# Fitting a helical minibinder to a bacterial adenosyltransferase

A glycine, with no side chain to offer, lay at the heart of this site, presenting its backbone to both helices of a 68-residue minibinder. It belonged to the target, a bacterial S-adenosyl-L-methionine hydroxide adenosyltransferase C-terminal domain-containing protein. All structures and binding outcomes here came from a predictive model, and none was measured experimentally.

Target sequence: MLGLALIVCSALYAGESLLNASVVGVDDEYANIRTSISAVEWDRFNVPMGSSVVIKFKDMRFEATFVQTYADVSNGSWLVLVEDDHLKIAISFGHACEIMDCTIGDPLTIAVMRS

Starting binder sequence: SEEEAERRRARYERLVVFHGEQEERLAEYRRRAQSAGGGERRELERRIERLESSAAFVRMVIDALAAA

A model of the two together, with the target as the first chain:
């Protein structure tokens, strides 16, 4: 049973990648979150523009859209984008780190589906 | 401490305001989608889906703060 359960669990999660990261900075005005994930690291996962990713932080999880600019999602929606050589987490026209109650050094995980 | 309690209360109030703004935008998008067609309607429906998910998350945070 254990061995079969492990095989089934692996098959159910095929194509999902987990990126472990931390909060390395918080922008002054909108509390956008700079993650430890570099642009180079992010590019390796070939995440399509417009795709949803899952952010896991503390005991919370939510979906965000990978976009090119802050204007690509509606006000109040979560996004991730590459800026200043880092993957950043934001909520459009909101304060991401305030909502998440984040502090520099806090760990987080981003779940992506491989293409 | 008293300072920590003030910060928590202020955060709670700001989140409530932000969530109210999310709900107002959802109402606007839903209204526009009812009269839109084709690509505009599909785009609005995509925005609604994303914003509903975000608003549900923000409400969950607000509820957790109220329970603490």
């Amino acid at each position: 049973m254990l061995g079969l359960a492990l095989i089934v669990c692996s098959a159910l999660y095929a194509g999902e990648s987990l990126l472990n990261a931390s909060v390395v900075g918080v922008d002054d005005e909108y509390a956008n979150i700079r993650t430890s994930i570099s642009a180079v690291e992010w590019d390796r996962f070939n995440v399509p523009m417009g795709s949803s990713v899952v952010i896991k932080f503390k005991d919370m999880r939510f979906e965000a859209t990978f976009v090119q600019t802050y204007a690509d999602v509606s006000n109040g929606s979560w996004l991730v984008l590459v800026e200043d050589d880092h993957l950043k987490i934001a909520i459009s026209f909101g304060h991401a780190c305030e909502i998440m109650d984040c502090t520099i050094g806090d760990p987080l995980t981003i779940a992506v589906m491989r293409s | 401490s008293e300072e920590e309690a003030e910060r928590r209360r202020a955060r709670y109030e700001r989140l409530v305001v932000f969530h109210g703004e999310q709900e107002e935008r959802l109402a606007e998008y839903r209204r526009r989608a009812q009269s839109a067609g084709g690509g505009e309607r599909r785009e609005l429906e995509r925005r609604i889906e994303r914003l509903e998910s975000s608003a549900a998350f923000v409400r969950m945070v607000i509820d957790a703060l109220a329970a603490a």

The binder's first helix ran from the target's helical Glu98 and Ile99, past that glycine, Gly76, to a loop carrying Ser74 and Asn75. Its second helix returned across the target's strand residues, including Phe62, Thr65 and Trp78. Each mutant was compared with the parent sequence, meaning the best design up to that point.

## The centre of the site and the adjoining loop

The first edit was Ser54Met, in the binder's second helix. Ser54 had formed hydrogen bonds with the target's Trp78 and the backbone of Gly76. Predicted affinity fell, and serine was retained. The model could not place this mutant reliably, so the reason can only be inferred: methionine lacks the hydroxyl that made those bonds and may have been too long for the space.

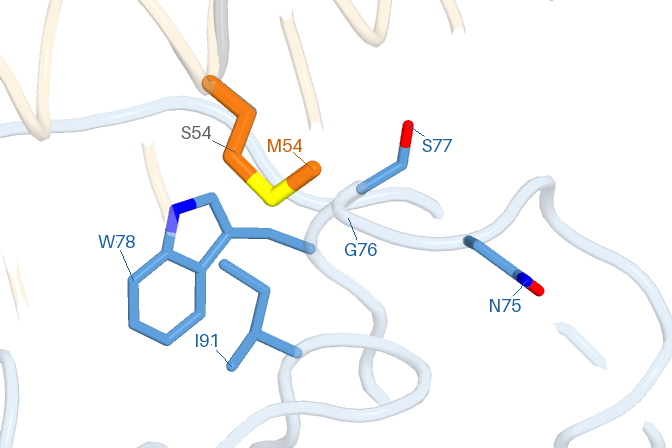
Ser54Met is laid onto the parent's pose, with the old side chain gray, the new one orange and target residues, including Gly76 and Trp78, blue. The close-ups each come from a single predicted structure, whose polar contacts are dashed; the description keeps to bonds found in a majority of the models.

In the first helix, Arg25Leu replaced an arginine that rested against the target's Asn75. By the model, this mutant was far less likely to bind, and it was set aside. No dependable bound structure emerged. A purely hydrocarbon side chain was probably a poor partner for the polar groups of this loop.

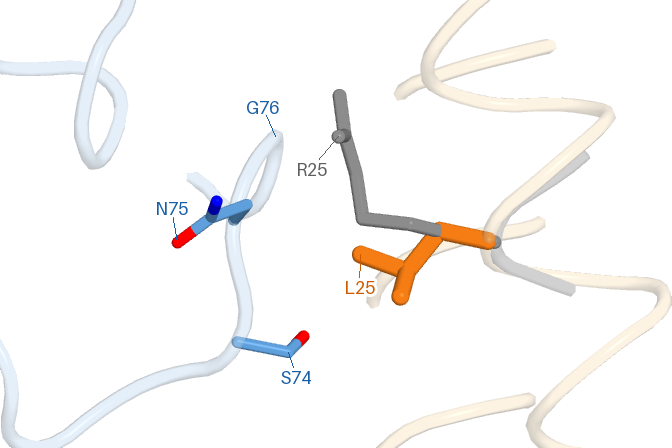
Arg25Leu is shown beside target residues Ser74, Asn75 and Gly76.

Phe18Leu changed a first-helix residue whose ring lay against the target's Ile91, Gly94 and Ile99. The edit was predicted to be strongly deleterious, so phenylalanine stayed. The mutant's position on the target was uncertain. Leucine is also hydrophobic, but it probably could not cover this patch as a broad, flat ring did.

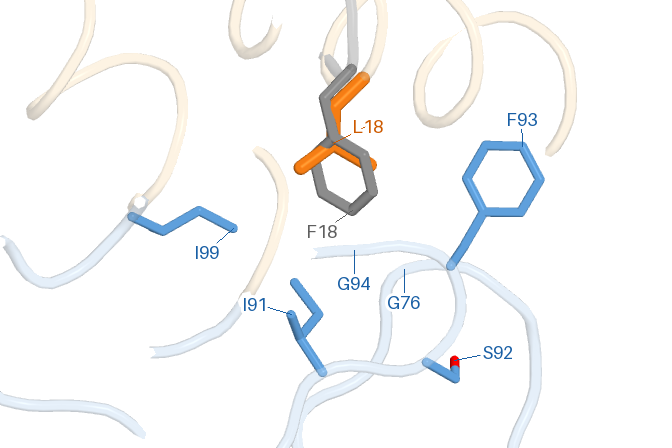
Phe18Leu is shown with target residues including Ile91, Gly94 and Ile99.

## Along the binder's first helix

Leu15Ile rearranged a binder side chain that touched the target's Ile99. Predicted affinity rose sharply, and the mutant became the parent sequence. Ile15 still leaned on Ile99, while the binder's Phe57 lost its contact with that residue. Branching closer to the backbone may have given a snugger fit, but the contacts alone did not explain so large a gain.

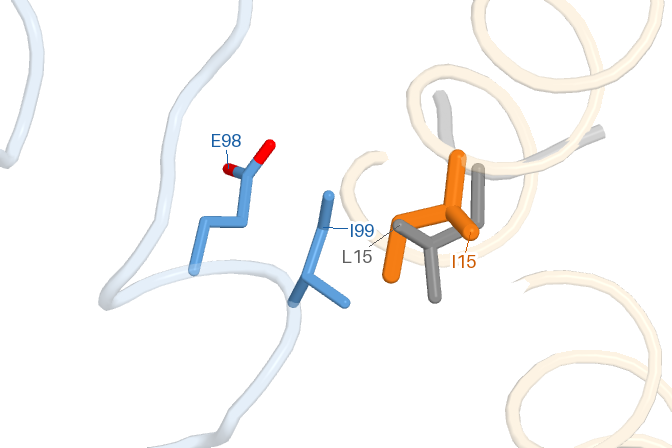
Leu15Ile is shown next to target residues Glu98 and Ile99.

Farther along the helix, Tyr29Leu replaced an aromatic ring that sat against the target's Ser74. This edit was predicted to be beneficial and was carried forward. Leu29 only grazed Ser74, but the binder's Arg47 gained a hydrogen bond to that serine, while its Ser54 lost the one to the target's Trp78. Removing the bulky ring may have let the helices settle differently around the loop.

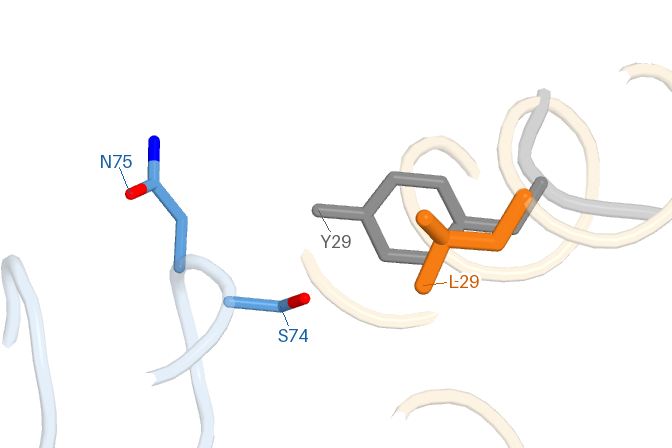
Tyr29Leu is shown near target residues Ser74 and Asn75.

The binder's Arg11 formed hydrogen bonds to the backbone of the target's Glu98 and Ile99 and lay against Glu98 and Asp101. With Arg11Val, predicted affinity dropped steeply, and the parent sequence stood. The model found no convincing arrangement for the complex. Valine's short, uncharged side chain cannot donate hydrogen bonds, which probably left this acidic patch without a suitable partner.

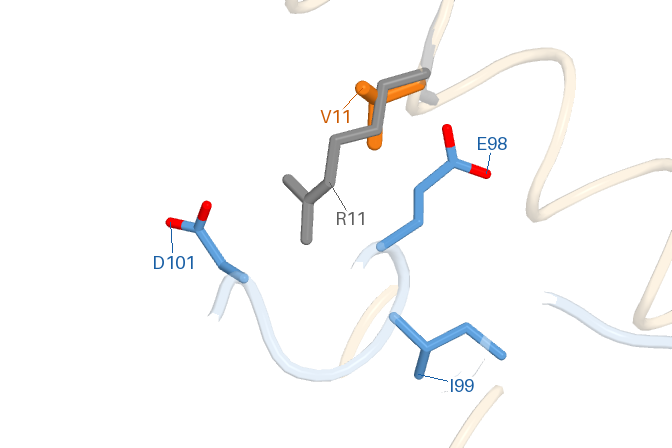
Arg11Val is laid onto the parent's pose beside target residues Glu98, Ile99 and Asp101.

Arg25Asn shortened a binder side chain that by now only brushed the target's Ser74 and Asn75. The model judged the mutant more likely to bind, and it became the parent sequence. Asn25 made a hydrogen bond to the backbone of Asn75. Taken with the leucine result, this suggested that the position needed polarity, and that a short amide met the loop better than a long, flexible arginine.

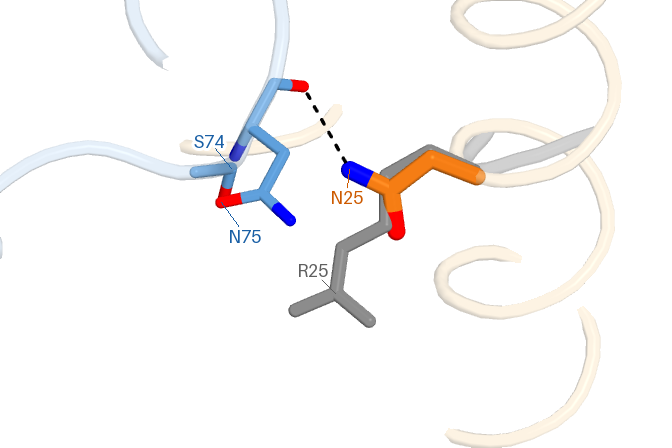
Arg25Asn is shown with target residues Ser74 and Asn75.

Leu29Asn put the same amide one turn along the binder helix, where leucine had lightly touched the target's Ser74. The edit was predicted to be deleterious and was dropped. Asn29 made no lasting contact with the target, and the hydrogen bond from the binder's Arg47 to Ser74 disappeared. Leucine may have helped indirectly, since it favors helix formation and supports neighbouring side chains better than asparagine does.

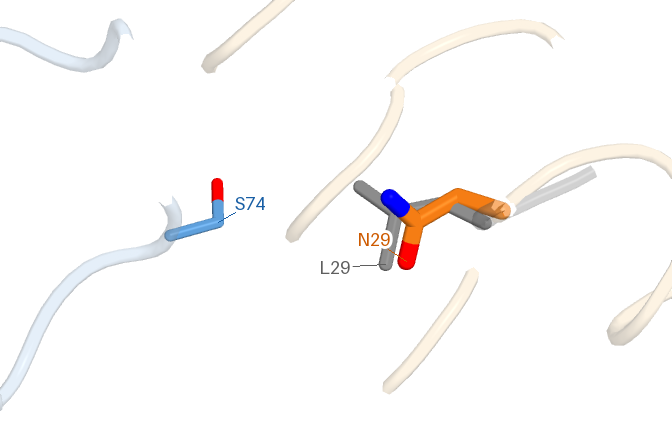
Leu29Asn is shown near the target's Ser74.

Arg11Thr placed a small polar residue where the binder's arginine reached Asp101 and bonded to the target backbone at Glu98 and Ile99. Binding became far less likely in the model, so arginine remained. Thr11 touched Glu98 but made neither backbone bond, and the binder's Phe57 lost contact with the target's Arg61. Threonine and valine together suggested that arginine's reach, charge and hydrogen bonding mattered, although they did not separate these properties.

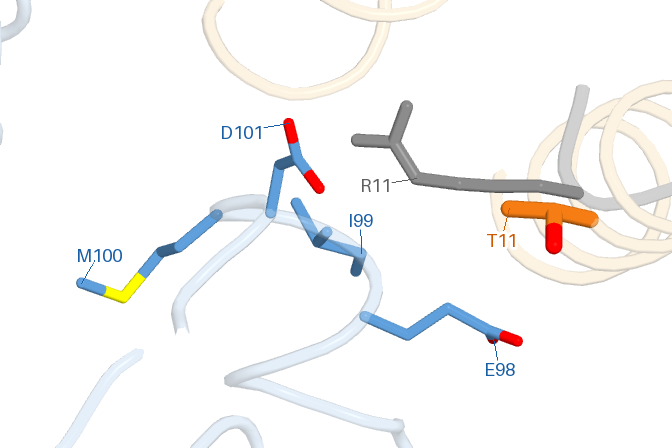
Arg11Thr is shown with target residues Glu98 through Asp101.

## Around the target's Ser74 and Gly76

On the second helix, Arg47Gln exchanged the arginine that hydrogen-bonded to the target's Ser74 for an uncharged amide. The edit was predicted to be neutral, and the parent sequence was unchanged. Gln47 made only glancing contact with Ser74. The hydrogen bond therefore seemed to contribute little, which also made it a doubtful explanation for the results at binder position 29.

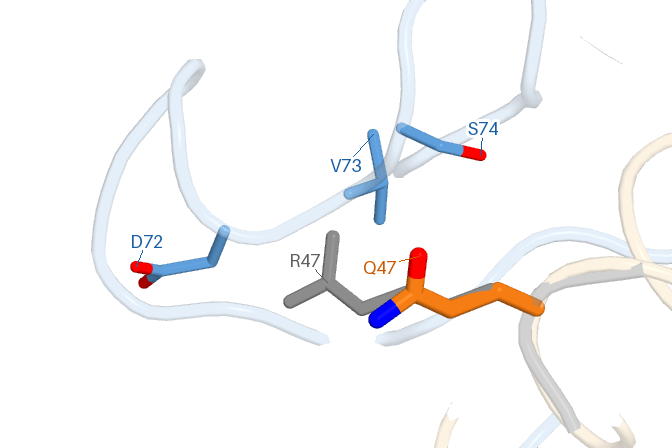
Arg47Gln is shown beside target residues Asp72, Val73 and Ser74.

Ser54Met was then tried in the parent sequence carrying Leu15Ile/Arg25Asn/Tyr29Leu, where Ser54 bonded only to the backbone of the target's Gly76. Predicted affinity fell a long way, and the edit was discarded. Once again the model gave no trustworthy placement. The edits elsewhere had apparently made no room for a long side chain so close to the target backbone.

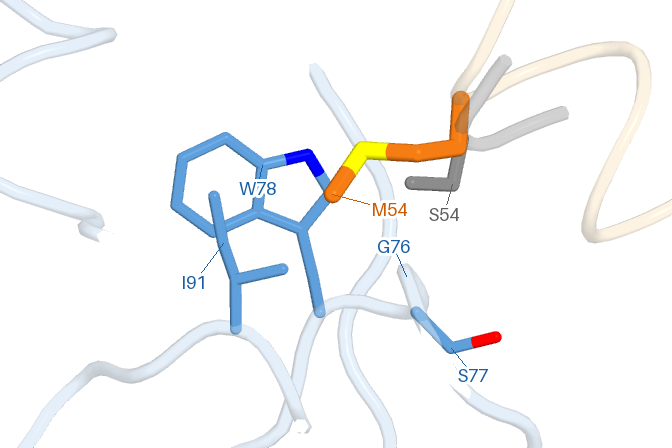
Ser54Met is shown with target residues Gly76, Ser77, Trp78 and Ile91.

Leu29Met swapped the binder leucine that skimmed the target's Ser74 for an unbranched hydrophobic residue. The mutant was about as likely to bind, by the model, and leucine was kept. Met29 sat more fully against Ser74, and the binder's Arg47 gained a hydrogen bond to the backbone of the target's Asp72. These extra contacts brought no evident benefit. A nonaromatic, helix-favoring hydrophobic residue seemed to be enough here.

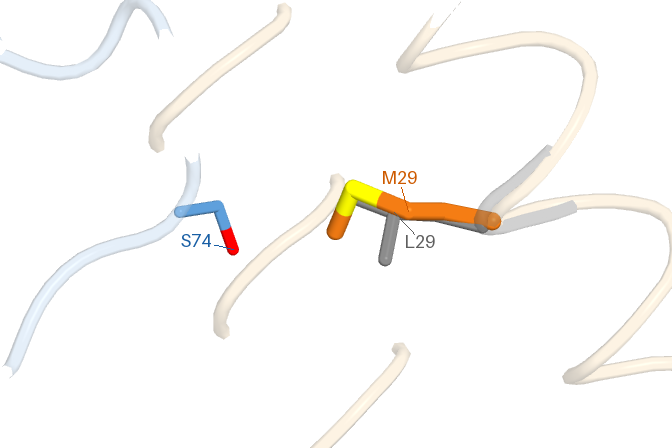
Leu29Met is shown next to the target's Ser74.

With Arg47Ser, the binder side chain that donated a hydrogen bond to the target's Ser74 became much shorter. Predicted affinity held roughly steady, and the edit was not adopted. Ser47 scarcely reached Ser74. Since arginine, glutamine and serine fared alike, neither length nor positive charge appeared important at this position.

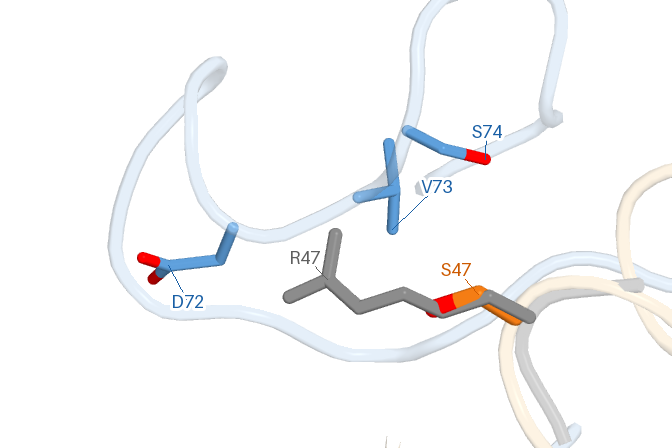
Arg47Ser is shown with target residues Asp72, Val73 and Ser74.

## The strand surface around the target's Trp78

Phe57Val took an aromatic ring off the second helix, where it had spread over the target's Met60, Arg61, Phe62 and Trp78. The prediction was neutral, and phenylalanine stayed in the parent sequence. Val57 kept only faint contact with those residues. Despite its broad footprint, the ring apparently added little to predicted affinity, unlike the ring of the binder's Phe18.

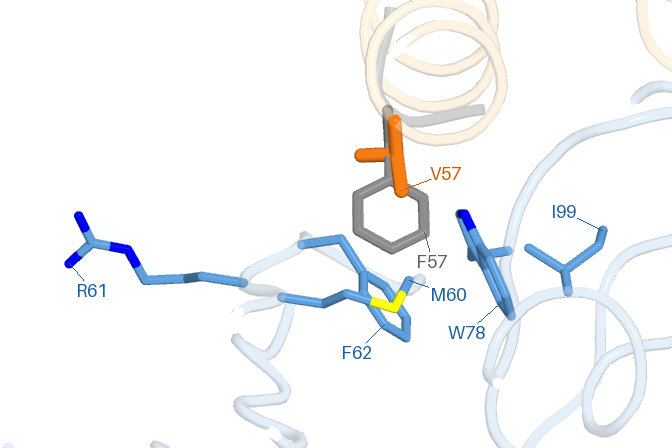
Phe57Val is shown against target residues including Met60, Arg61, Phe62 and Trp78.

Phe57Ile replaced the same ring, over the same strand residues, with a side chain a little larger than valine. Predicted affinity was essentially unchanged, and the parent sequence stood. Ile57 rested on the target's Phe62, while the binder's Ile15 picked up a contact with the target's Glu98. This surface seemed to accept hydrophobic residues of quite different sizes.

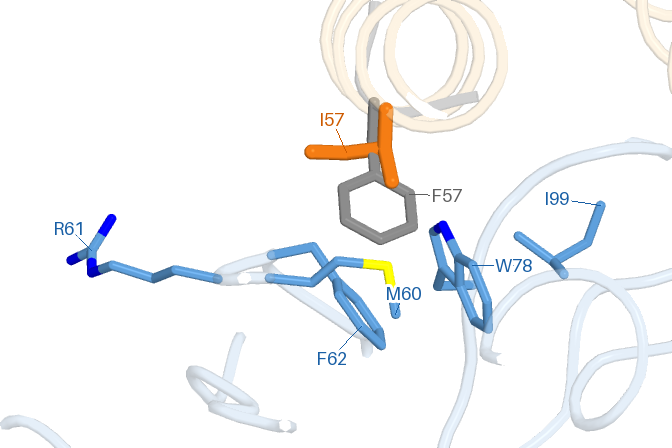
Phe57Ile is shown with target residues including Met60, Phe62 and Trp78.

Ser54Asn put an amide in place of the binder hydroxyl that bonded to the backbone of the target's Gly76. It was predicted to be strongly deleterious and was not kept. Asn54 pressed against the target's Ser77 and Trp78 and bonded to the backbone of Trp78 instead, while the binder's Arg47 lost its bond to Ser74. Both asparagine and methionine are larger than serine, so crowding or loss of the Gly76 bond could account for all the results here.

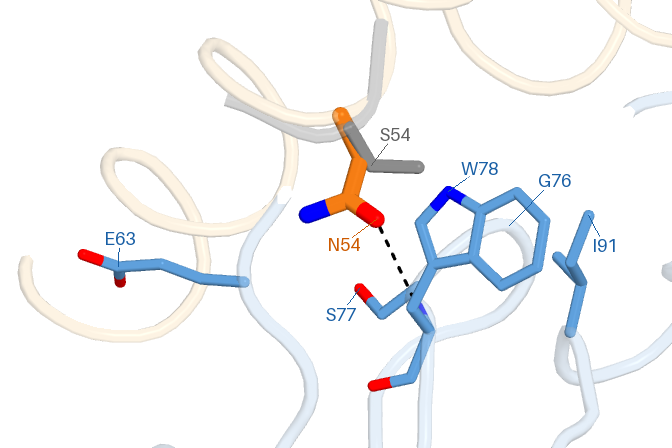
Ser54Asn is shown among target residues including Gly76, Ser77 and Trp78.

## The whole interface

The best design carried Leu15Ile/Arg25Asn/Tyr29Leu. By the model, it was far more likely to bind than the starting sequence, and its interface was predicted with confidence.

Final binder sequence: SEEEAERRRARYERIVVFHGEQEENLAELRRRAQSAGGGERRELERRIERLESSAAFVRMVIDALAAA

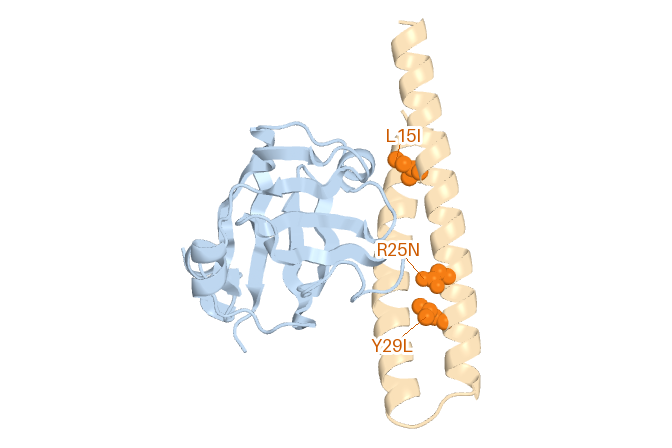
The final complex is shown with the target pale blue, the binder pale orange and the side chains changed by Leu15Ile/Arg25Asn/Tyr29Leu as orange spheres.

At the target's helix, the predictions favored arginine at binder position 11, long enough to bond to the backbone of Glu98 and Ile99. The hydrophobic patch around the target's Ile91 and Ile99 was best served by isoleucine at position 15 and a phenylalanine ring at 18. The backbone of the target's Asn75 and Gly76 suited compact hydrogen-bonding partners, asparagine at 25 and serine at 54. The binder's Arg14, Gln22, Arg50 and Leu51 also contacted the target, but they were never edited, so their importance remained untested.

There was more freedom elsewhere in the binder. Leucine or methionine suited position 29, position 47 accepted arginine, glutamine or serine, and position 57 accepted phenylalanine, valine or isoleucine. The predictions argued against short side chains at 11, leucine at 18 or 25, tyrosine or asparagine at 29, and side chains bulkier than serine at 54.